# Fitting a minibinder to a Bacteroidota arylesterase

A proline in a surface loop marks this site on a Bacteroidota arylesterase, with hydrophobic and charged side chains around it. The binder is a helical minibinder of 64 residues. All structures here are computed, and each outcome reflects how a structure prediction model rates the interface, so nothing has been measured.

Target sequence: MLFFGNSLTAGLGVEPEEAFPALVGQKIDSAGLGYTVVNAGLSGETTAGGRSRVGWVLRQPVDVFVLELGGNDGLRGLPLTDTRRNLQAIIDTVRRISPQTQIVLAGMQIPPNLGADYATQFKQTYIDLARENKLVLIPFLLEGVGGVAKLNQPDGIHPTPAGHRLIARTVWDILQPLLKQPVATKAL

Starting binder: MTLEEMLKEFKRASKEGDEDRMHDIQIELVLQYFDNLSKLSPEEKKKYKEYHRKMMRIYQKFKQ

The two are predicted to dock like this:
Amino acid sequence: MLFFGNSLTAGLGVEPEEAFPALVGQKIDSAGLGYTVVNAGLSGETTAGGRSRVGWVLRQPVDVFVLELGGNDGLRGLPLTDTRRNLQAIIDTVRRISPQTQIVLAGMQIPPNLGADYATQFKQTYIDLARENKLVLIPFLLEGVGGVAKLNQPDGIHPTPAGHRLIARTVWDILQPLLKQPVATKAL
Amino acid sequence: MTLEEMLKEFKRASKEGDEDRMHDIQIELVLQYFDNLSKLSPEEKKKYKEYHRKMMRIYQKFKQ
Repeated sequence: MLFFGNSLTAGLGVEPEEAFPALVGQKIDSAGLGYTVVNAGLSGETTAGGRSRVGWVLRQPVDVFVLELGGNDGLRGLPLTDTRRNLQAIIDTVRRISPQTQIVLAGMQIPPNLGADYATQFKQTYIDLARENKLVLIPFLLEGVGGVAKLNQPDGIHPTPAGHRLIARTVWDILQPLLKQPVATKAL
Repeated sequence: MTLEEMLKEFKRASKEGDEDRMHDIQIELVLQYFDNLSKLSPEEKKKYKEYHRKMMRIYQKFKQ
């Protein structure tokens, strides 16, 4: 299972074992599931950066690919057509290299202070991509965390260890039904 | 749609081979869950997760 994303996935400002990908790995282990978690987060990465990097990162077989990019695009107000095109290119690359991979899209939302229309279209980009490509969608990765001061570091955008625990729960609620059981019982 | 109506339609779409409809219903379920999180009781949250798991089990059999 590969987590591909920006500083949220990388666990900027927290220990590697406190980042949400590692916490999902602990839930996998506690459930007796045989998945290994790889953290391929890169702080500051945009969807354009991710598009350039994904082919290099995806050199090994993966059963599940968790895509967490676009937050930096949104915070910078980059054109949504470019963000969408880059995310589509990442999805296409994953499917070409590993056609049996289950792709999970981590949806992002941005504060409406960059324009309510932009924020609405930004959210809709993830929904549209998930429908058009038949992806598993996490509609809002930062649900219950985004904008909550005690769950974020002083920059207001990077989660604390407590924030990462809530993110890991959100991811687990969507991901767990997709994972194969240890007694060859398939779950998806 | 209610959770019960979603699952009923999901089962019908599976029988008819309509994967697009199955996926649309799955997306609707997760959107409703997230849009209503502040209003849902712990029991209602558990019910959403139960129905989601039921749909994913049906979908996995459909893909076999």

The proline is Pro139, and every residue numbered above 100 belongs to the target. The binder's second helix runs from the target's Lys134 and Arg131 past Ile127 and Pro139 to Glu143, while its third lies against Asp173, Ile174, Pro177 and Leu178. Each variant is compared with the baseline, the best design up to that point.

## The second helix and the binder's tail

What does H23L/Q26F/L31D do to the starting design? It ranks far lower, and the model cannot place it reliably. In the baseline, His23 rests on Arg131 and Lys134 and hydrogen-bonds to the Leu135 backbone, Gln26 grazes Leu135, and Leu31 covers Ile127 and Pro139. Putting a charge against that hydrophobic pair may be costly, but the three substitutions cannot be judged separately.

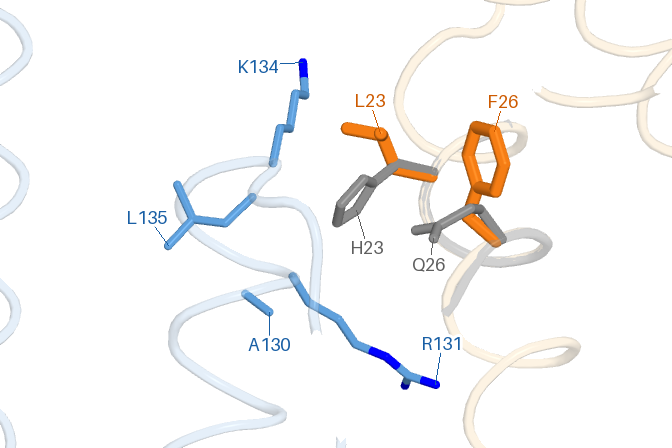
H23L and Q26F are overlaid on the earlier pose near Arg131, Lys134 and Leu135, with old side chains gray, new ones orange and target residues blue. Only one of the repeated predictions is pictured each time, with dashes for its possible hydrogen bonds; the description keeps to bonds found in a majority of the models.

How does V30Y fare in the middle of this helix? It is expected to hurt badly. Val30 sits against Pro139, and with tyrosine there, no dependable binding pose emerges. The ring probably needs more room than this spot offers.

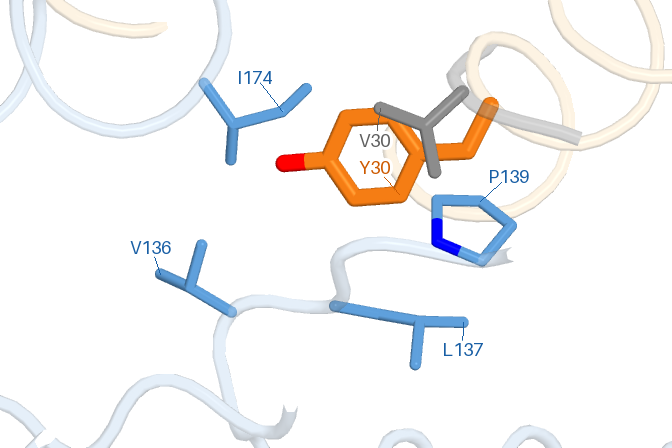
V30Y is overlaid on the earlier pose beside Val136, Leu137, Pro139 and Ile174.

Does Y59V, late in the third helix, make a difference? The rank is about the same. Neither tyrosine nor valine keeps a consistent contact with the target here, so the ring seems to have little to lose.

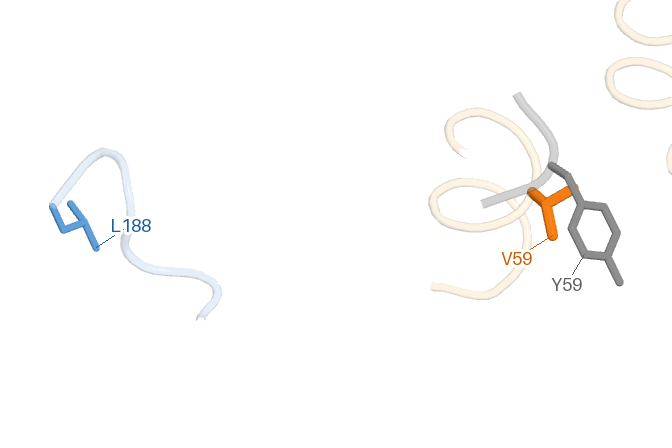
Y59V is shown with the target's Leu188.

What about D24A, back on the second helix? This variant ranks far lower and has no trustworthy pose. Asp24 only brushes Arg131, so its contacts do not explain a loss this large. Its negative charge might complement the arginine from a distance.

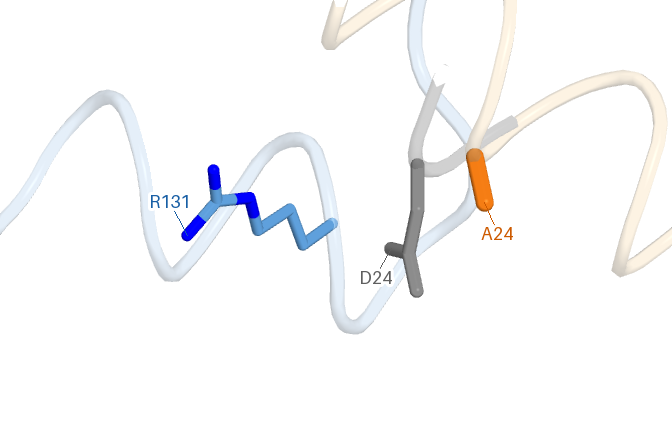
D24A is shown with the target's Arg131.

Where does H23F/F34H/Q64D land? It ranks well below the baseline, again with its placement uncertain. Phe34 had covered Pro139, Phe140, Glu143 and Thr170, and a more polar histidine may suit that surface poorly. The variant also removes His23's hydrogen bond and charges the terminal position, which had no lasting contact, so the cause remains open.

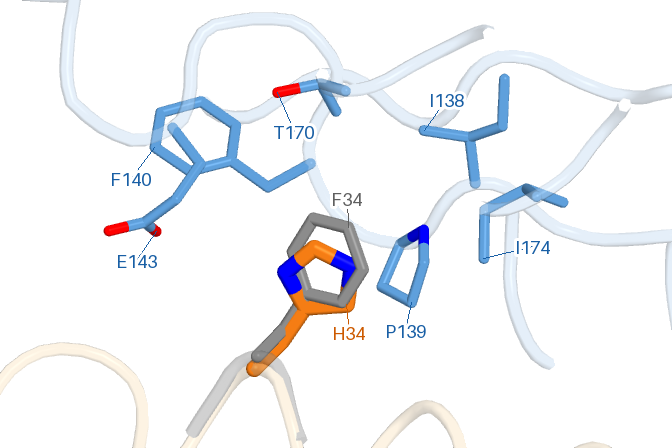
F34H is overlaid on the earlier pose near Pro139, Phe140, Glu143 and Thr170.

## Around Pro139 and Ile127

What happens with H52Y in the third helix? It ranks higher and becomes the baseline. His52 lay against Ile174, whereas Tyr52 keeps that contact, reaches Pro139 and hydrogen-bonds to the Leu137 backbone. Tyrosine plausibly fits because its ring covers hydrophobic surface while its hydroxyl reaches a polar backbone group. Elsewhere, Tyr33 now meets Glu143, Phe34 meets Ile127 and Arg53 meets Asp173.

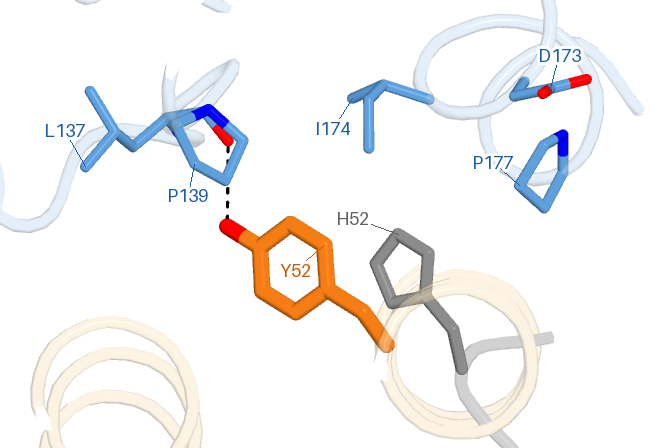
H52Y is shown among Leu137, Pro139 and Ile174.

How does L31V compare with this baseline? It is expected to hurt. Leu31 presses against Ile127, but the shorter valine only skims Ile127 and Arg131. Being hydrophobic appears insufficient here without the right reach.

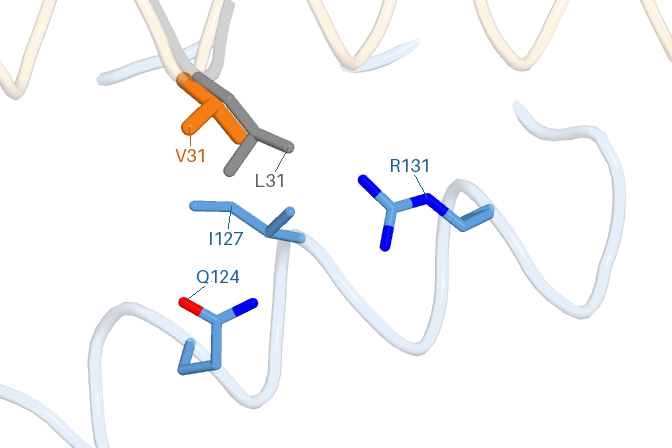
L31V is shown facing Gln124, Ile127 and Arg131.

## The two ends of the interface

What comes of D20E/Q60W/Q64L? The variant ranks much lower. Asp20's salt bridge to Lys134 gives way to a glancing contact from glutamate. Gln60 had rested on Leu178, while Trp60 spreads over Gln102, Val104, Val136, Pro177 and Leu178 and hydrogen-bonds to the Ile174 backbone. Leu64 just reaches Pro182.

Other residues gain contacts too, but Met56 loses Pro177 and Leu178, and Phe34 loses Phe140. The tryptophan may displace useful packing, or the missing salt bridge may matter more. Either way, a well-connected new side chain does not guarantee a better design.

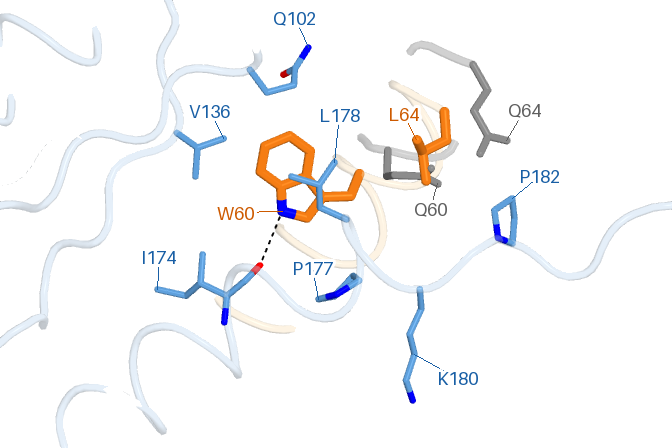
Q60W and Q64L are shown near Val136, Pro177, Leu178 and Pro182.

Does Y59F alter the prediction? The rank hardly moves. In the current baseline Tyr59 leans on Val136, and phenylalanine does likewise, which suggests the hydroxyl contributes little.

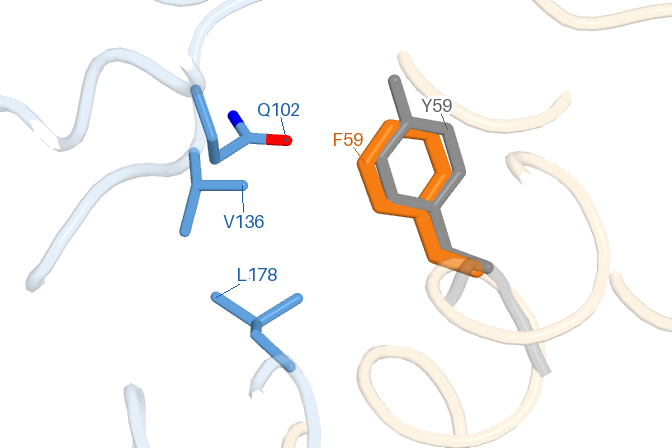
Y59F is shown beside Gln102, Val136 and Leu178.

What is the effect of H23G, early in the second helix? It ranks lower. His23 lies against Lys134, while glycine holds no contact and the binder shifts. Glu19, Gln26 and Val30 find new partners, but Tyr33 loses its hydrogen bond and packing with Glu143, and Phe34 leaves Ile127. Glycine's flexibility may loosen the helix, with effects well beyond its own position.

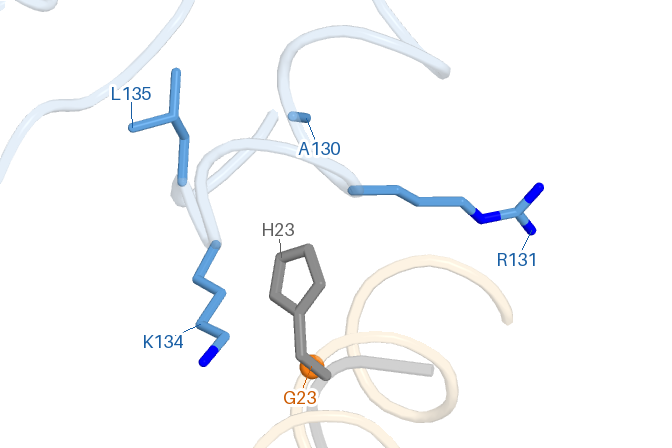
H23G is shown near Ala130, Arg131, Lys134 and Leu135.

## The Leu178 patch and the Arg131 helix

How does M56L fare in the third helix? It ranks far higher and is carried forward as the baseline. Met56 touched Val136, Pro177 and Leu178, and Leu56 keeps these while adding Ile174. Branched and less flexible than methionine, leucine probably fills this hydrophobic patch more snugly.

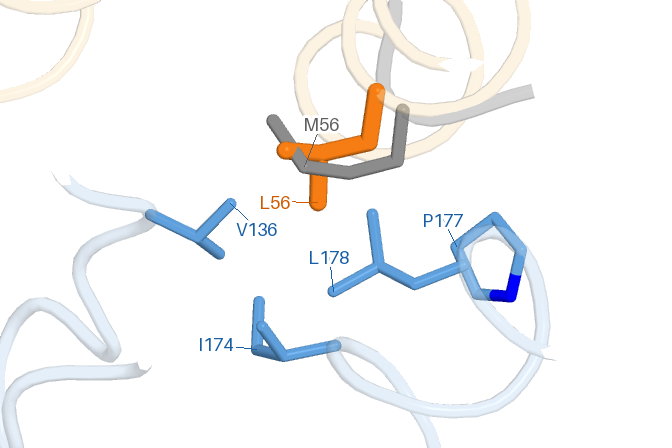
M56L is shown among Val136, Ile174, Pro177 and Leu178.

What does H23S do? It leaves the rank essentially unchanged. Histidine's contact with Lys134 disappears, and serine only grazes Arg131. The ring therefore seems dispensable in this baseline, and glycine's earlier cost may have had more to do with the backbone.

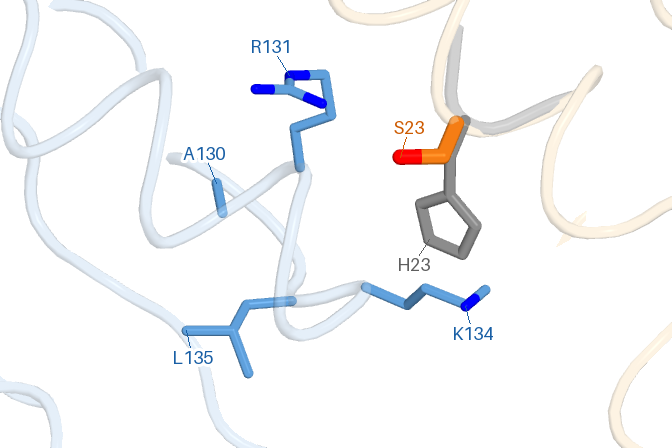
H23S is shown near Ala130, Arg131, Lys134 and Leu135.

And L31F, opposite Ile127? It is expected to hurt a great deal. Phenylalanine keeps leucine's contact with Ile127 and adds Gln124, so lost contact at this position is no explanation. Together with the valine result, this suggests a spot sensitive to size and shape.

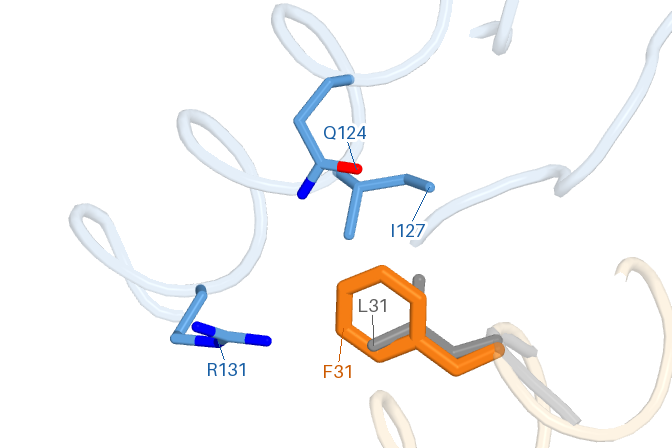
L31F is shown facing Gln124, Ile127 and Arg131.

Where does L31V/L56V/R57L stand? It ranks far below the baseline. Val31 trades Ile127 for Pro139, Val56 keeps Pro177 and Leu178 but misses Val136 and Ile174, and Leu57 gives up arginine's contact with Pro177. His23 gains a hydrogen bond to the Leu135 backbone, while Arg53 loses its salt bridge to Asp173 and Tyr33 leaves Glu143. L31V already ranked lower alone, and shortening position 56 may add to the loss, though its share is unknown.

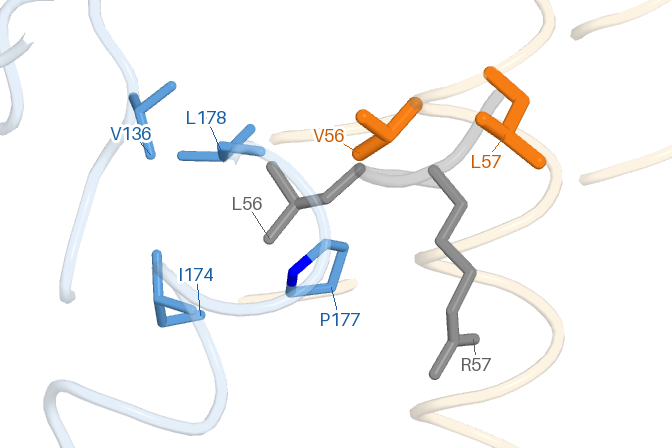
L56V and R57L are shown near Val136, Ile174, Pro177 and Leu178.

## The Glu143 and Lys134 edges

What follows from Y33W/F34L/R57A? It ranks higher, and all three substitutions enter the baseline. Tyr33 had hydrogen-bonded to Glu143, whereas Trp33 lies on Pro139. Leu34 keeps phenylalanine's contacts with Ile127 and Pro139 but lets go of Lys123 and Phe140, and Ala57 scarcely reaches Pro177, where arginine had rested.

Around them, Leu37 picks up Phe140, His23 meets Arg131, and Lys45 replaces Lys49 as the salt-bridge partner of Glu143. Arg53 loses its salt bridge to Asp173. Better hydrophobic packing around Pro139 is a plausible reason for the gain, but no single substitution can be credited.

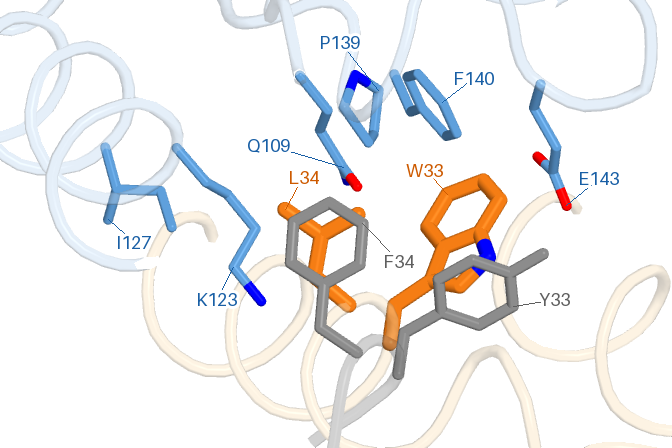
Y33W and F34L are shown near Ile127, Pro139, Phe140 and Glu143.

What does H23Y change? It ranks about level, so histidine stays. Both residues hydrogen-bond to the backbones of Ala130 and Leu135 and lie against Arg131 and Lys134. Tyrosine adds packing with Ala130 and Leu135, but Ile27 loses Ala130 and Leu56 loses Pro177, which may cancel any benefit.

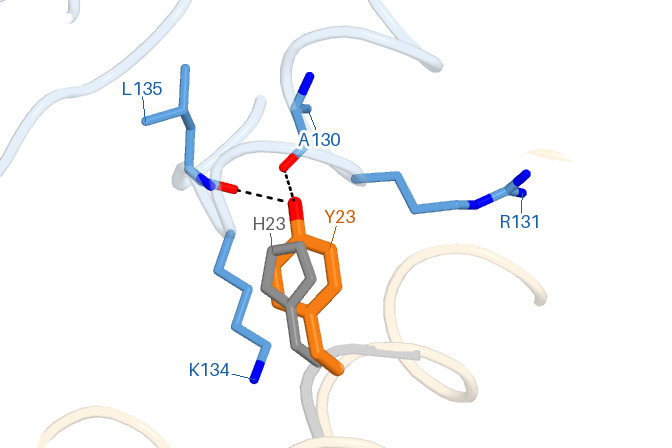
H23Y is shown among Ala130, Arg131, Lys134 and Leu135.

## What this target wants from a binder

The best design carries Y33W/F34L/H52Y/M56L/R57A. It ranks far higher than the start, and its interface is predicted with confidence.

Its sequence is: MTLEEMLKEFKRASKEGDEDRMHDIQIELVLQWLDNLSKLSPEEKKKYKEYYRKMLAIYQKFKQ

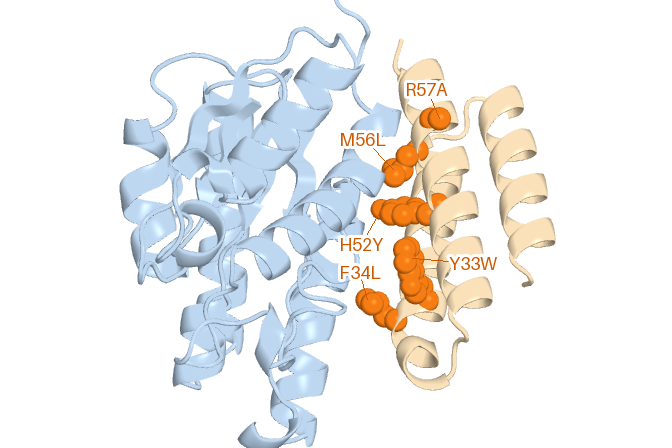
The whole complex is shown with the target pale blue, the binder pale orange and side chains that differ from the start as orange spheres.

The predictions favor a closely fitted hydrophobic core. The clearest evidence is for leucine at binder position 56, against Val136, Ile174, Pro177 and Leu178, and tyrosine at 52, covering Pro139 and Ile174 while bonding to the Leu137 backbone. They also favor a compact valine at 30 over Pro139 and leucine at 31 against Ile127. Trp33 and Leu34 complete the cover of Pro139, though they are supported only as a set with Ala57.

At the rim, the modelled complex pairs opposite charges: Asp20 with Lys134, Lys45 with Glu143 and Lys49 with Asp173. None of these pairs is tested alone. Asp24 appears worth keeping despite its faint contact, while position 59 tolerates valine or phenylalanine and position 23 tolerates serine or tyrosine in the baselines tried.

The predictions argue against tyrosine at 30, valine or phenylalanine at 31, alanine at 24 and glycine at 23. They also caution against adding bulk just to gain contacts, since the larger side chains at 31 and 60 touch more of the target in variants that rank far lower.